# Design review: a minibinder against a Caudoviricetes 2OG-Fe(II) oxygenase domain protein

The starting design is a helical minibinder of 79 residues. Its target is a 2OG-Fe(II) oxygenase superfamily domain protein from Caudoviricetes, and the sequence used may be a single domain of it.

Target sequence: MDFILEAKIKDVSVCDRLIDFFQNSDFSINRRNPGETTTGVTDAKKSTDLTIYPFEKHLAPPVEEYLEHLFDVGKKYIDKYPTCNVYSPWGVAESVNIQWYKPGEGFYKWHTERCNAMHPHNNRHLVWMTYLNDIEEGGGTDFMHQNYTVKPKKGKTVIWPSDWTYTHKGQVAPNEDKYIITGWFSYLDETERVGSGGN

Starting binder: SVVDLLLAALENSSDEDEELNKTLAYLLIAIFSNHRWQPDMEWARARYEAIVAAADRLKAAGRKSKYVQEFVKYVEERR

In silico complex, binder last:
């Protein structure tokens, strides 16, 4: 048993709108940058990233549309693993990231998402990702301790726990472009938690 | 609640304070847009109702800030 859920979003055509937004919108053209790890731009990751913060996601209509589909998958995760939802409120509190890997590019290092005690890393509850295009060779996600590889498929969403037990790495797609959208479900910070406790 | 404090701040702000209005409006838009899937639906519903009521008051007040107007429009289109 592992706590990795794979589910296809209801309308995979949103993946095409996300890629188009990434490639062609003024929002993206003015903002996309070389991809970073926790320690900045390094040789451990080579990609082009568009980061969309929660306070600005309404300026990226395809991202808002996608988040509706993500929420449907998130409900499936809760239905399968209900104890993930019995402690404190959580939601999308960090950036949404569209990532483009050219052929041969990748995130070459094994890593996990809740990797230190610093905000925002310490609040990460679950990781989510959706493959935005089909990839014939490579391009999946390797999970070290599960001995498992998620294979890419346009519209496939994957949700997994954020800690070291789900140490993972992206497989290079050697001959194709790879597009993903990814982020975290995080326990809500003091600002959000005060509201939940008040009644 | 923190949402109530943010709403009160936006309702009492000057239309000329565009940086404050932008910050508050966009934060509240982000909070509102997340209510539809929040795992705690009771918690999410209370925040939804508060935000909708505040948007109605801001509209009725005739606020001139483009960011306040953007917040009101966002809520109206998705309520």
């Amino acid at each position: 048993m592992d706590f990795i859920l794979e589910a296809k979003i209801k309308d995979v055509s949103v993946c095409d709108r996300l890629i188009d937004f990434f490639q062609n919108s003024d929002f993206s053209i003015n903002r996309r940058n070389p991809g970073e790890t926790t320690t900045g731009v390094t040789d451990a990751k080579k990609s082009t990233d568009l980061t969309i913060y929660p306070f600005e996601k309404h300026l990226a209509p395809p991202v808002e549309e996608y988040l509706e589909h993500l929420f449907d998958v998130g409900k499936k995760y809760i239905d399968k693993y209900p104890t993930c939802n019995v402690y404190s409120p959580w939601g999308v509190a960090e950036s949404v990231n569209i990532q483009w890997y050219k052929p041969g590019e990748g995130f070459y290092k094994w890593h996990t998402e809740r990797c230190n005690a610093m905000h925002p890393h310490n609040n990460r509850h679950l990781v989510w990702m959706t493959y935005l295009n089909d990839i014939e060779e490579g391009g999946g996600t390797d999970f070290m301790h599960q001995n498992y590889t998620v294979k890419p498929k346009k519209g496939k969403t994957v949700i997994w726990p954020s800690d070291w037990t789900y140490t993972h790495k992206g497989q290079v797609a050697p001959n194709e472009d790879k597009y993903i959208i990814t982020g975290w479900f995080s326990y809500l910070d003091e600002t959000e938690r005060v509201g939940s406790g008040g009644n | 609640s923190v949402v109530d404090l943010l709403l009160a701040a936006l309702e009492n702000s000057s239309d000329e304070d565009e940086e404050l209005n932008k910050t508050l409006a966009y934060l509240l838009i982000a909070i509102f847009s997340n209510h539809r899937w929040q795992p705690d639906m009771e918690w999410a519903r209370a925040r939804y109702e508060a935000i909708v009521a505040a948007a109605d008051r801001l509209k009725a007040a005739g606020r001139k800030s483009k960011y306040v107007q953007e917040f009101v429009k966002y809520v109206e289109e998705r309520r």

All structures and effects on binding described here are computed predictions, not laboratory measurements.

Helix 2 of the binder lies across the target. Its Y26, I29 and A30 rest on a patch formed by target P54, F55, H58 and L59. Further along, binder S33 hydrogen-bonds to target K57, N34 bonds to the backbone of target V92, and R36 pairs with target E68. Binder W37 sits against target F71, W90 and F185, with P39 of the following loop against target I78, N85 and W90.

The other helices add flanking contacts. Binder V2 in helix 1 meets target T191, while in helix 3, W43 lies against target L188 and E192, and R47 pairs with that glutamate. From helix 4, binder E70, Y74 and R78 engage the region around target H58 and E64.

Each candidate is built on the best design so far, called the reference, and compared with it.

## Helix 1 and the polar contacts of helix 2

V3T changes a helix 1 valine that has no steady contact with the target. The predicted hold on the target is tighter, and V3T enters the reference. The threonine only brushes target E190, although its hydroxyl may suit that acidic neighborhood better than a methyl group. Elsewhere, binder W37 trades target F185 for G74 and I78, W43 gains target E190, and P39 leaves target N85, so the benefit may be indirect.

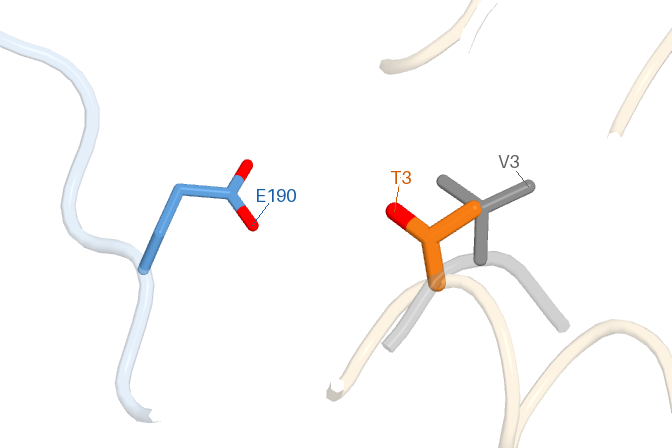
V3T beside target E190, with the old side chain in gray, the new one in orange and target residues in blue. Here and below, any dashes link polar atoms that lie close in one sampled model; some don't hold up in repeat predictions, and the text doesn't count them.

N34R/R47N replaces the helix 2 asparagine that lies against target G91 and L188 and bonds to the V92 backbone, along with the helix 3 arginine that pairs with target E190 and E192. Placed in the reference, the pair shifts predicted binding very unfavorably and is dropped. No reliable pose emerges. Arginine may be too long for a site so close to the target backbone, and asparagine cannot form salt bridges, but the two effects are not separated.

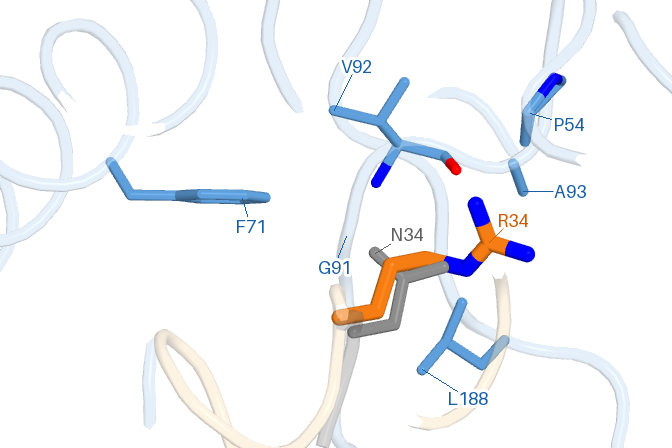
N34R laid onto the earlier design's pose, near target G91, V92 and L188.

S33L/R78L puts leucines in place of the helix 2 serine bonded to target K57 and the helix 4 arginine paired with target E64. Predicted affinity shows a steep decline from the reference, which stands. The binder cannot be placed with confidence. Both mutations offer hydrocarbon to a charged target side chain, which plausibly leaves those charges without partners.

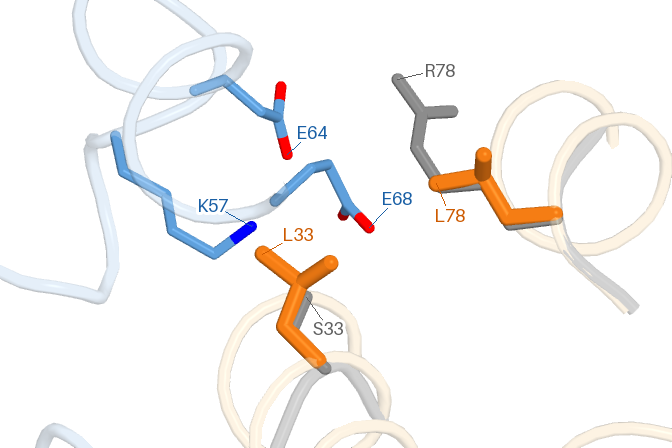
S33L/R78L laid onto the earlier design's pose, with target K57, E64 and E68.

## The hydrophobic contacts of helix 2

Y26D/M41N alters the helix 2 tyrosine covering target F55, H58 and L59, and the loop methionine lying along target N85, S88 and P89. Relative to the reference, the pair seems to disfavor complex formation in the model, and it is not kept. Binder D26 has no steady contact, and helix 4 loses hydrogen bonds to target H58 and E64. Binder N41 does form new bonds to target N85 and the Y87 backbone. One reading is that these cannot repay the loss of the aromatic ring.

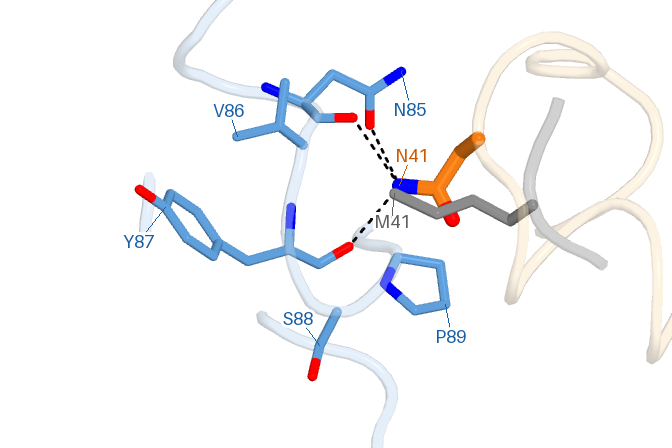
M41N beside the target stretch from N85 to P89.

W37F shrinks the helix 2 tryptophan that spans target F71, G74, K75, I78 and W90. The mutation is expected to lower affinity, so tryptophan stays. Of those target residues, phenylalanine reaches only F71, and binder Y26, W43 and Y74 also lose contacts. This single mutation suggests that aromatic character is not enough, and that the site uses the breadth of the indole.

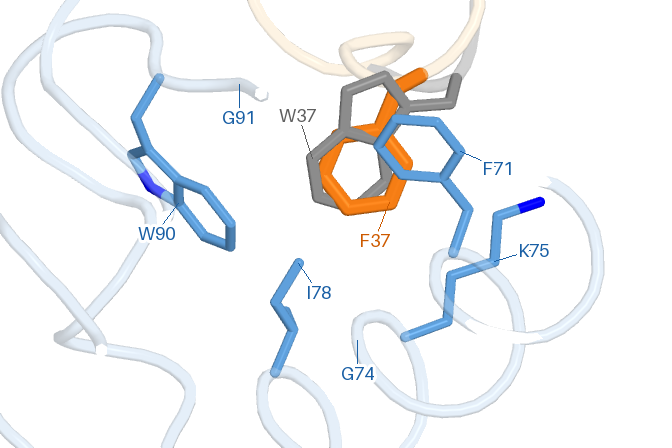
W37F among target F71, G74, K75, I78 and W90.

S1V/V2I/I29V changes binder S1, which grazes target E192, V2, which rests on target T191, and I29, which rests on target H58. The modelled hold is much looser, and the reference is unchanged. There is no dependable pose to inspect. Shortening residue 29 could weaken packing on the histidine, but the contacts do not explain so large a loss from such modest mutations.

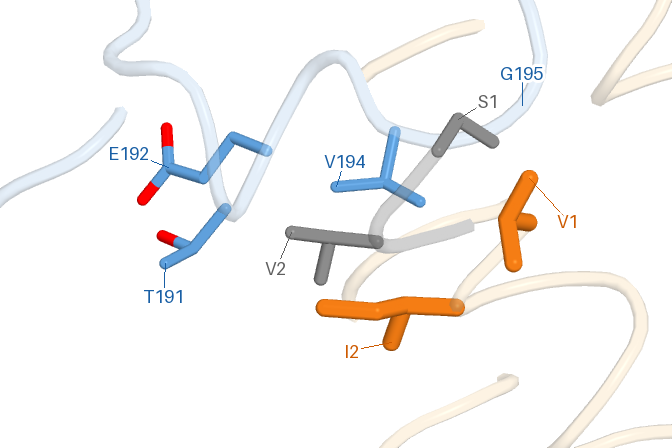
S1V and V2I near target T191, E192, V194 and G195.

S1A/Y26I again changes the terminal serine near target E192, now with the tyrosine over target F55, H58 and L59. Predicted binding shifts sharply for the worse, and neither mutation is retained. The model finds no convincing placement. Since the serine hardly engages the target, Y26I is the likelier cause: a branched aliphatic side chain may be a poor substitute for a flat ring on this patch.

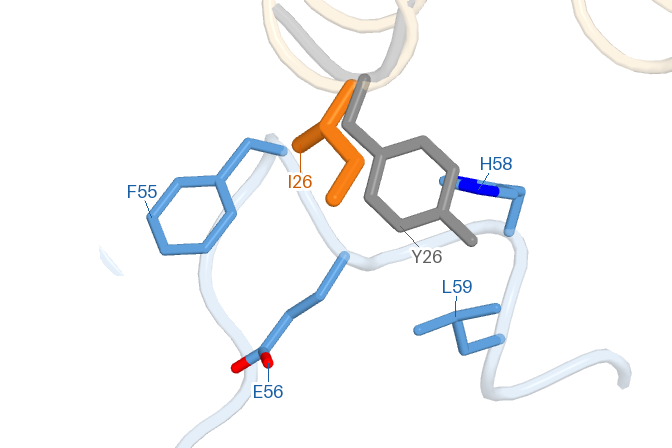
Y26I laid onto the earlier design's pose, with target F55, E56, H58 and L59.

## Around the target's P89 loop and acidic tail

M41F/R47D replaces the binder methionine on target N85, S88 and P89 and reverses the charge of the arginine paired with target E190 and E192. Computed affinity declines from the reference, and the candidate is set aside. Binder F41 covers the whole target stretch from N85 to P89, but D47 finds no steady partner, and W37 loses target G74 and K75. Placing an acid near the glutamates probably costs more than the wider packing returns.

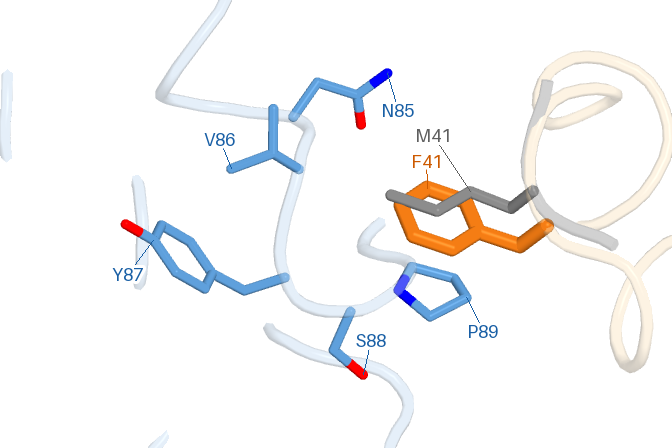
M41F against target N85, V86, Y87, S88 and P89.

Q38W enlarges the glutamine at the end of helix 2, which touches target P89 and hydrogen-bonds to the W90 backbone. Relative to the reference, it appears to strongly disfavor the predicted complex and is not adopted. No trustworthy pose results. With the surrounding binder residues as they are, the indole may have no suitable place to sit.

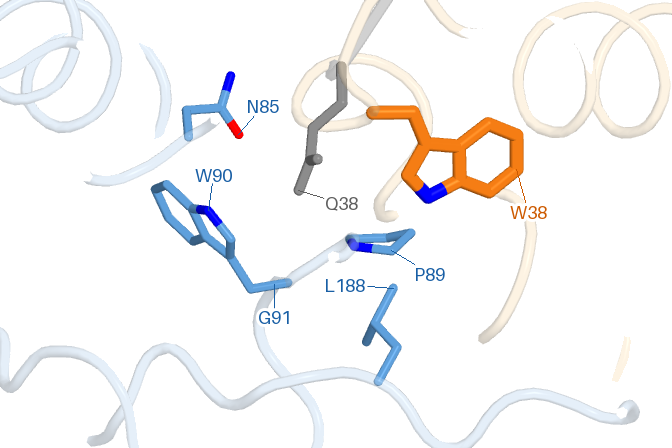
Q38W with target N85, P89, W90, G91 and L188.

N34Y/R47H revisits the binder asparagine bonded to the target V92 backbone and the arginine paired with target E190 and E192. The pair is expected to lower affinity greatly, and the reference stands. The binding geometry is left uncertain. As with N34R/R47N, added bulk at 34 comes with lost charge at 47, histidine being mostly neutral, so either could be responsible.

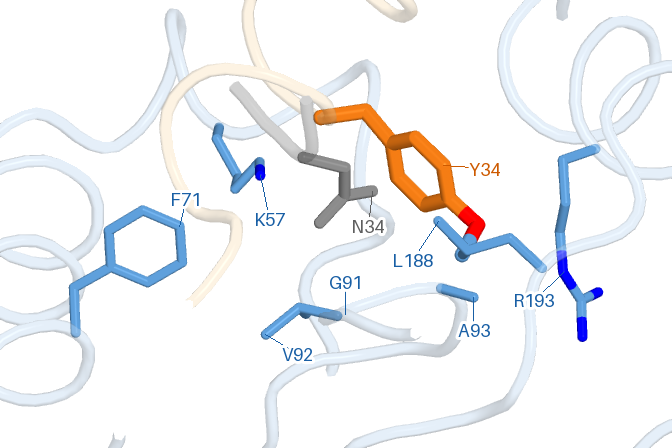
N34Y near target F71, G91, V92 and L188.

W43K/R78N removes the helix 3 tryptophan lying on target P89 and E190, together with the helix 4 arginine paired with target E64. The predicted grip is far looser, and both mutations are discarded. The model cannot settle the binder on the target. Lysine lacks the flat face that packs well against proline, and asparagine lacks arginine's reach and charge, so both losses may count.

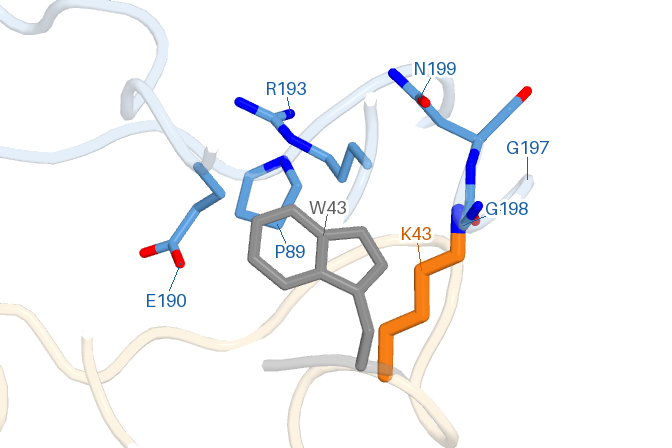
W43K laid onto the earlier design's pose, near target P89, E190 and R193.

V2E/R47K changes the helix 1 valine on target T191 and the helix 3 arginine paired with target E190 and E192. The pair shifts predicted binding favorably and joins V3T in the reference. Binder K47 keeps a salt bridge to target E192, E2 only skims target D189 and E190, and W43 loses target E190. These contacts do not explain the gain. Lysine does preserve the positive charge that asparagine, aspartate and histidine give up, which may be why it is tolerated.

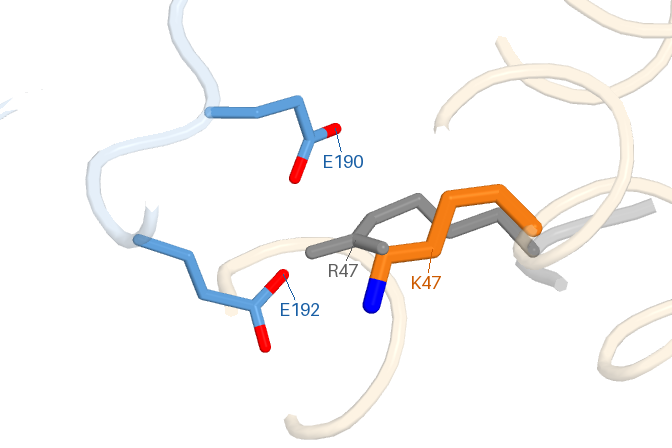
R47K with target E190 and E192.

## Helix 2 and the loop that follows it

Q38W is now made in the reference carrying V2E/V3T/R47K, where the glutamine still bonds to the backbone of target W90. Predicted affinity falls far below the reference, which is retained. The pose shifts, W38 merely grazes target L188, W37 loses target K75, and M41 loses target N85 and S88. The added ring seems to unsettle its neighbors without finding a site of its own.

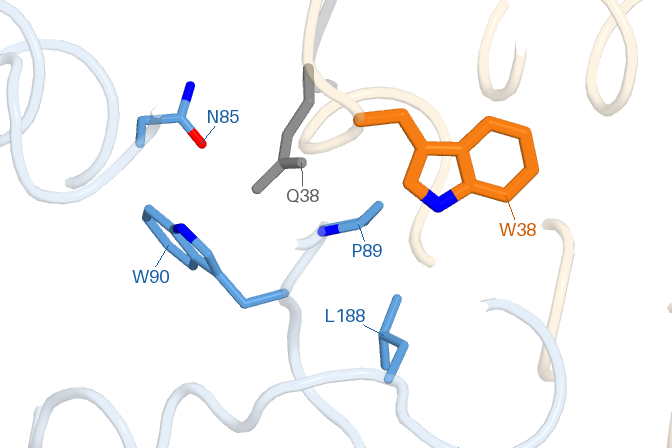
Q38W near target N85, P89, W90 and L188.

Y26R/I29V/M41Q changes the binder tyrosine on target H58 and L59, the isoleucine on H58, and the methionine on N85, S88 and P89. In the model, the combination strongly disfavors complex formation and is dropped. The binder moves, with R26 touching and hydrogen-bonding to target H58, while V29 and Q41 scarcely reach target K57 and N85, respectively. Binder Q38 also loses its backbone bond. Thinner packing at two separate patches is a plausible cause.

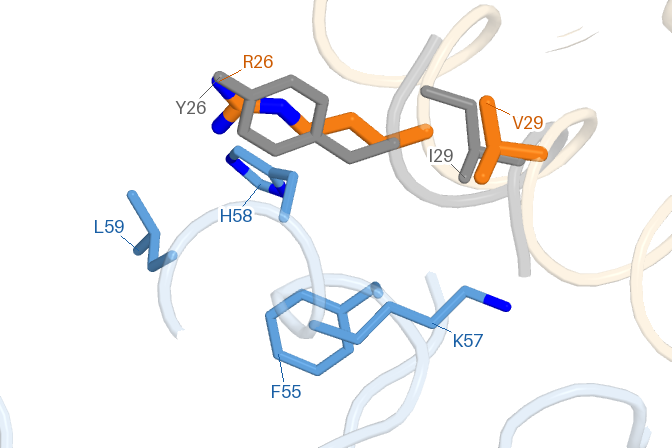
Y26R and I29V with target F55, K57, H58 and L59.

M41Q alone puts a polar amide in place of the loop methionine on target N85, S88 and P89. It is expected to reduce affinity, and the reference keeps methionine. The glutamine makes only glancing contact with target N85, and binder Q38 loses its bond to target W90, although K47 gains a salt bridge to target E190. In this pose, methionine's packing probably helps seat the end of helix 2.

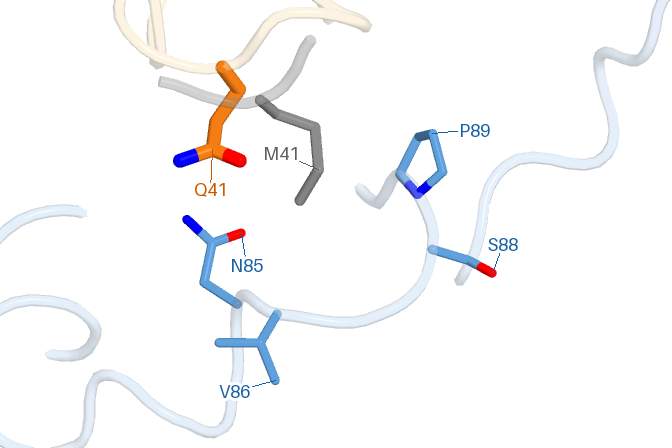
M41Q beside target N85, V86, S88 and P89.

T23E/M41Q combines the same replacement of the methionine on target N85, S88 and P89 with a change to a helix 2 threonine that has no steady target contact. The computed hold is looser, so the reference remains. Binder E23 finds no partner, Q41 again just brushes target N85, and hydrogen bonds from Q38 to target W90 and from T3 to target E190 disappear. The result resembles M41Q alone, with no sign of rescue by T23E.

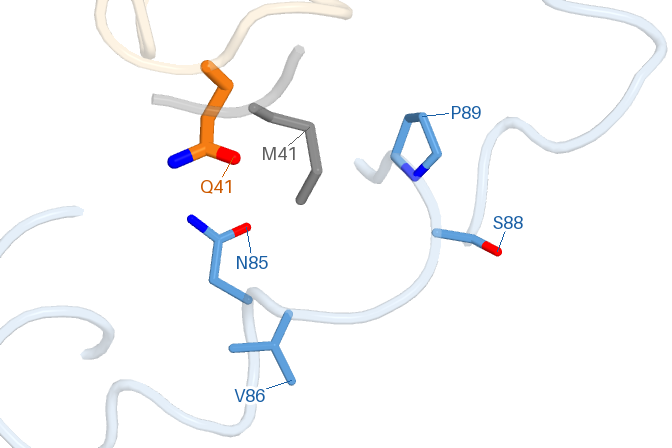
M41Q with target N85, V86, S88 and P89 drawn alongside.

H35G/W37L/W43V trims binder H35, which lightly touches target L188 and E190, W37, which spans target F71, G74, K75, I78 and W90, and W43, which lies on target P89 and R193. Together they shift modelled binding very unfavorably, and none is kept. No pose is predicted with confidence. Much aromatic surface is gone and glycine may destabilize helix 2. The result agrees with W37F, though it cannot be assigned to one mutation.

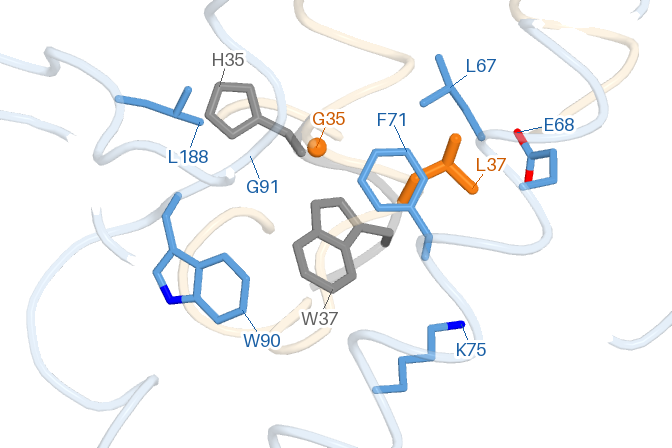
W37L and H35G laid onto the earlier design's pose, near target F71, K75, W90 and L188.

Q38W/P39R/M41Q changes the binder glutamine bonded to the target W90 backbone, the loop proline that now has no steady contact, and the methionine on target N85, S88 and P89. Predicted affinity improves over the reference, and all three mutations are carried forward. The pose shifts so that binder W38 lies against target F71, K75, I78 and W90 and keeps a bond to the W90 backbone. Binder W37 leaves target G74, K75 and I78 to rest on K57, L67 and F71 and hydrogen-bond to E68. Binder Q41 bonds to target N85, while R39 makes no steady contact.

Q38W and M41Q are each predicted to weaken binding when made alone in this same reference, so the gain depends on combining mutations. Removing proline may free the loop enough for both tryptophans to fit, but no candidate isolates P39R.

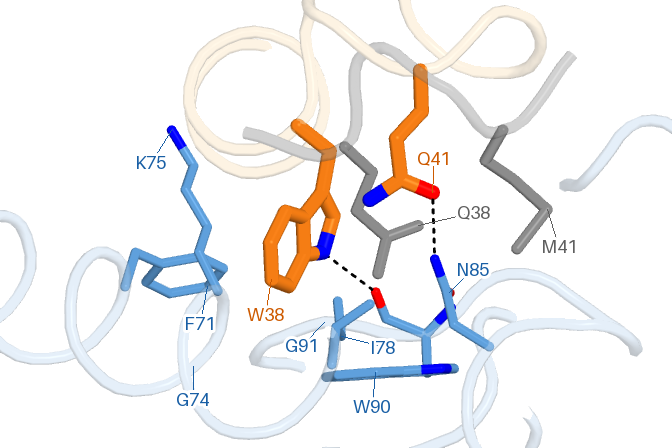
Q38W and M41Q among target F71, K75, I78, N85 and W90.

## The interface as a whole

The best design carries V2E/V3T/Q38W/P39R/M41Q/R47K. It is predicted to bind far better than the starting design, and its interface is modelled with confidence.

Final binder: SETDLLLAALENSSDEDEELNKTLAYLLIAIFSNHRWWRDQEWARAKYEAIVAAADRLKAAGRKSKYVQEFVKYVEERR

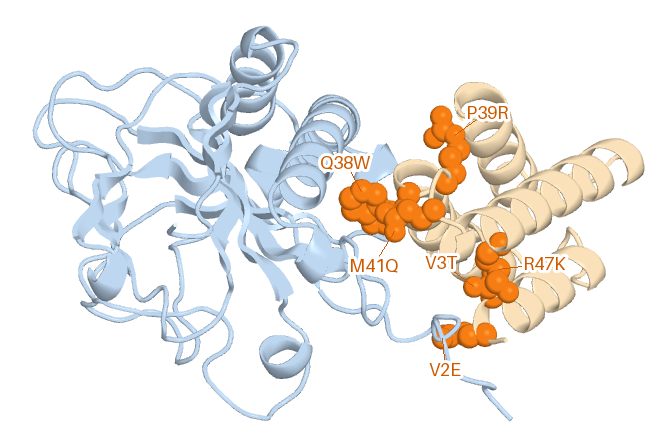
The whole final complex, with the target in pale blue, the binder in pale orange and side chains that differ from the start as orange spheres.

The predictions favor large aromatic side chains on helix 2, facing the target surface around F71, I78 and W90. Tryptophan at binder position 37 has the most direct support. A second at 38 is favored only alongside P39R and M41Q, so those three are best transferred together. With Q38 and P39 in place, methionine is preferred to glutamine at 41.

Evidence for the other anchors comes from combined mutations and is less certain. It favors binder Y26 and I29 over target H58, W43 against target P89, and compact polar residues at 33 and 34 to bond with target K57 and the V92 backbone. It also favors positive charge opposite the target's glutamates, with lysine or arginine at binder 47 facing E192 and arginine at 78 facing E64. Binder positions 2 and 3 accept polar residues.

The predictions weigh against shrinking the aromatic anchors, crowding position 34, and replacing polar partners of target charges with hydrocarbon. They also discourage removing the positive charges at 47 and 78, or adding bulk at 38 without changing the loop beside it.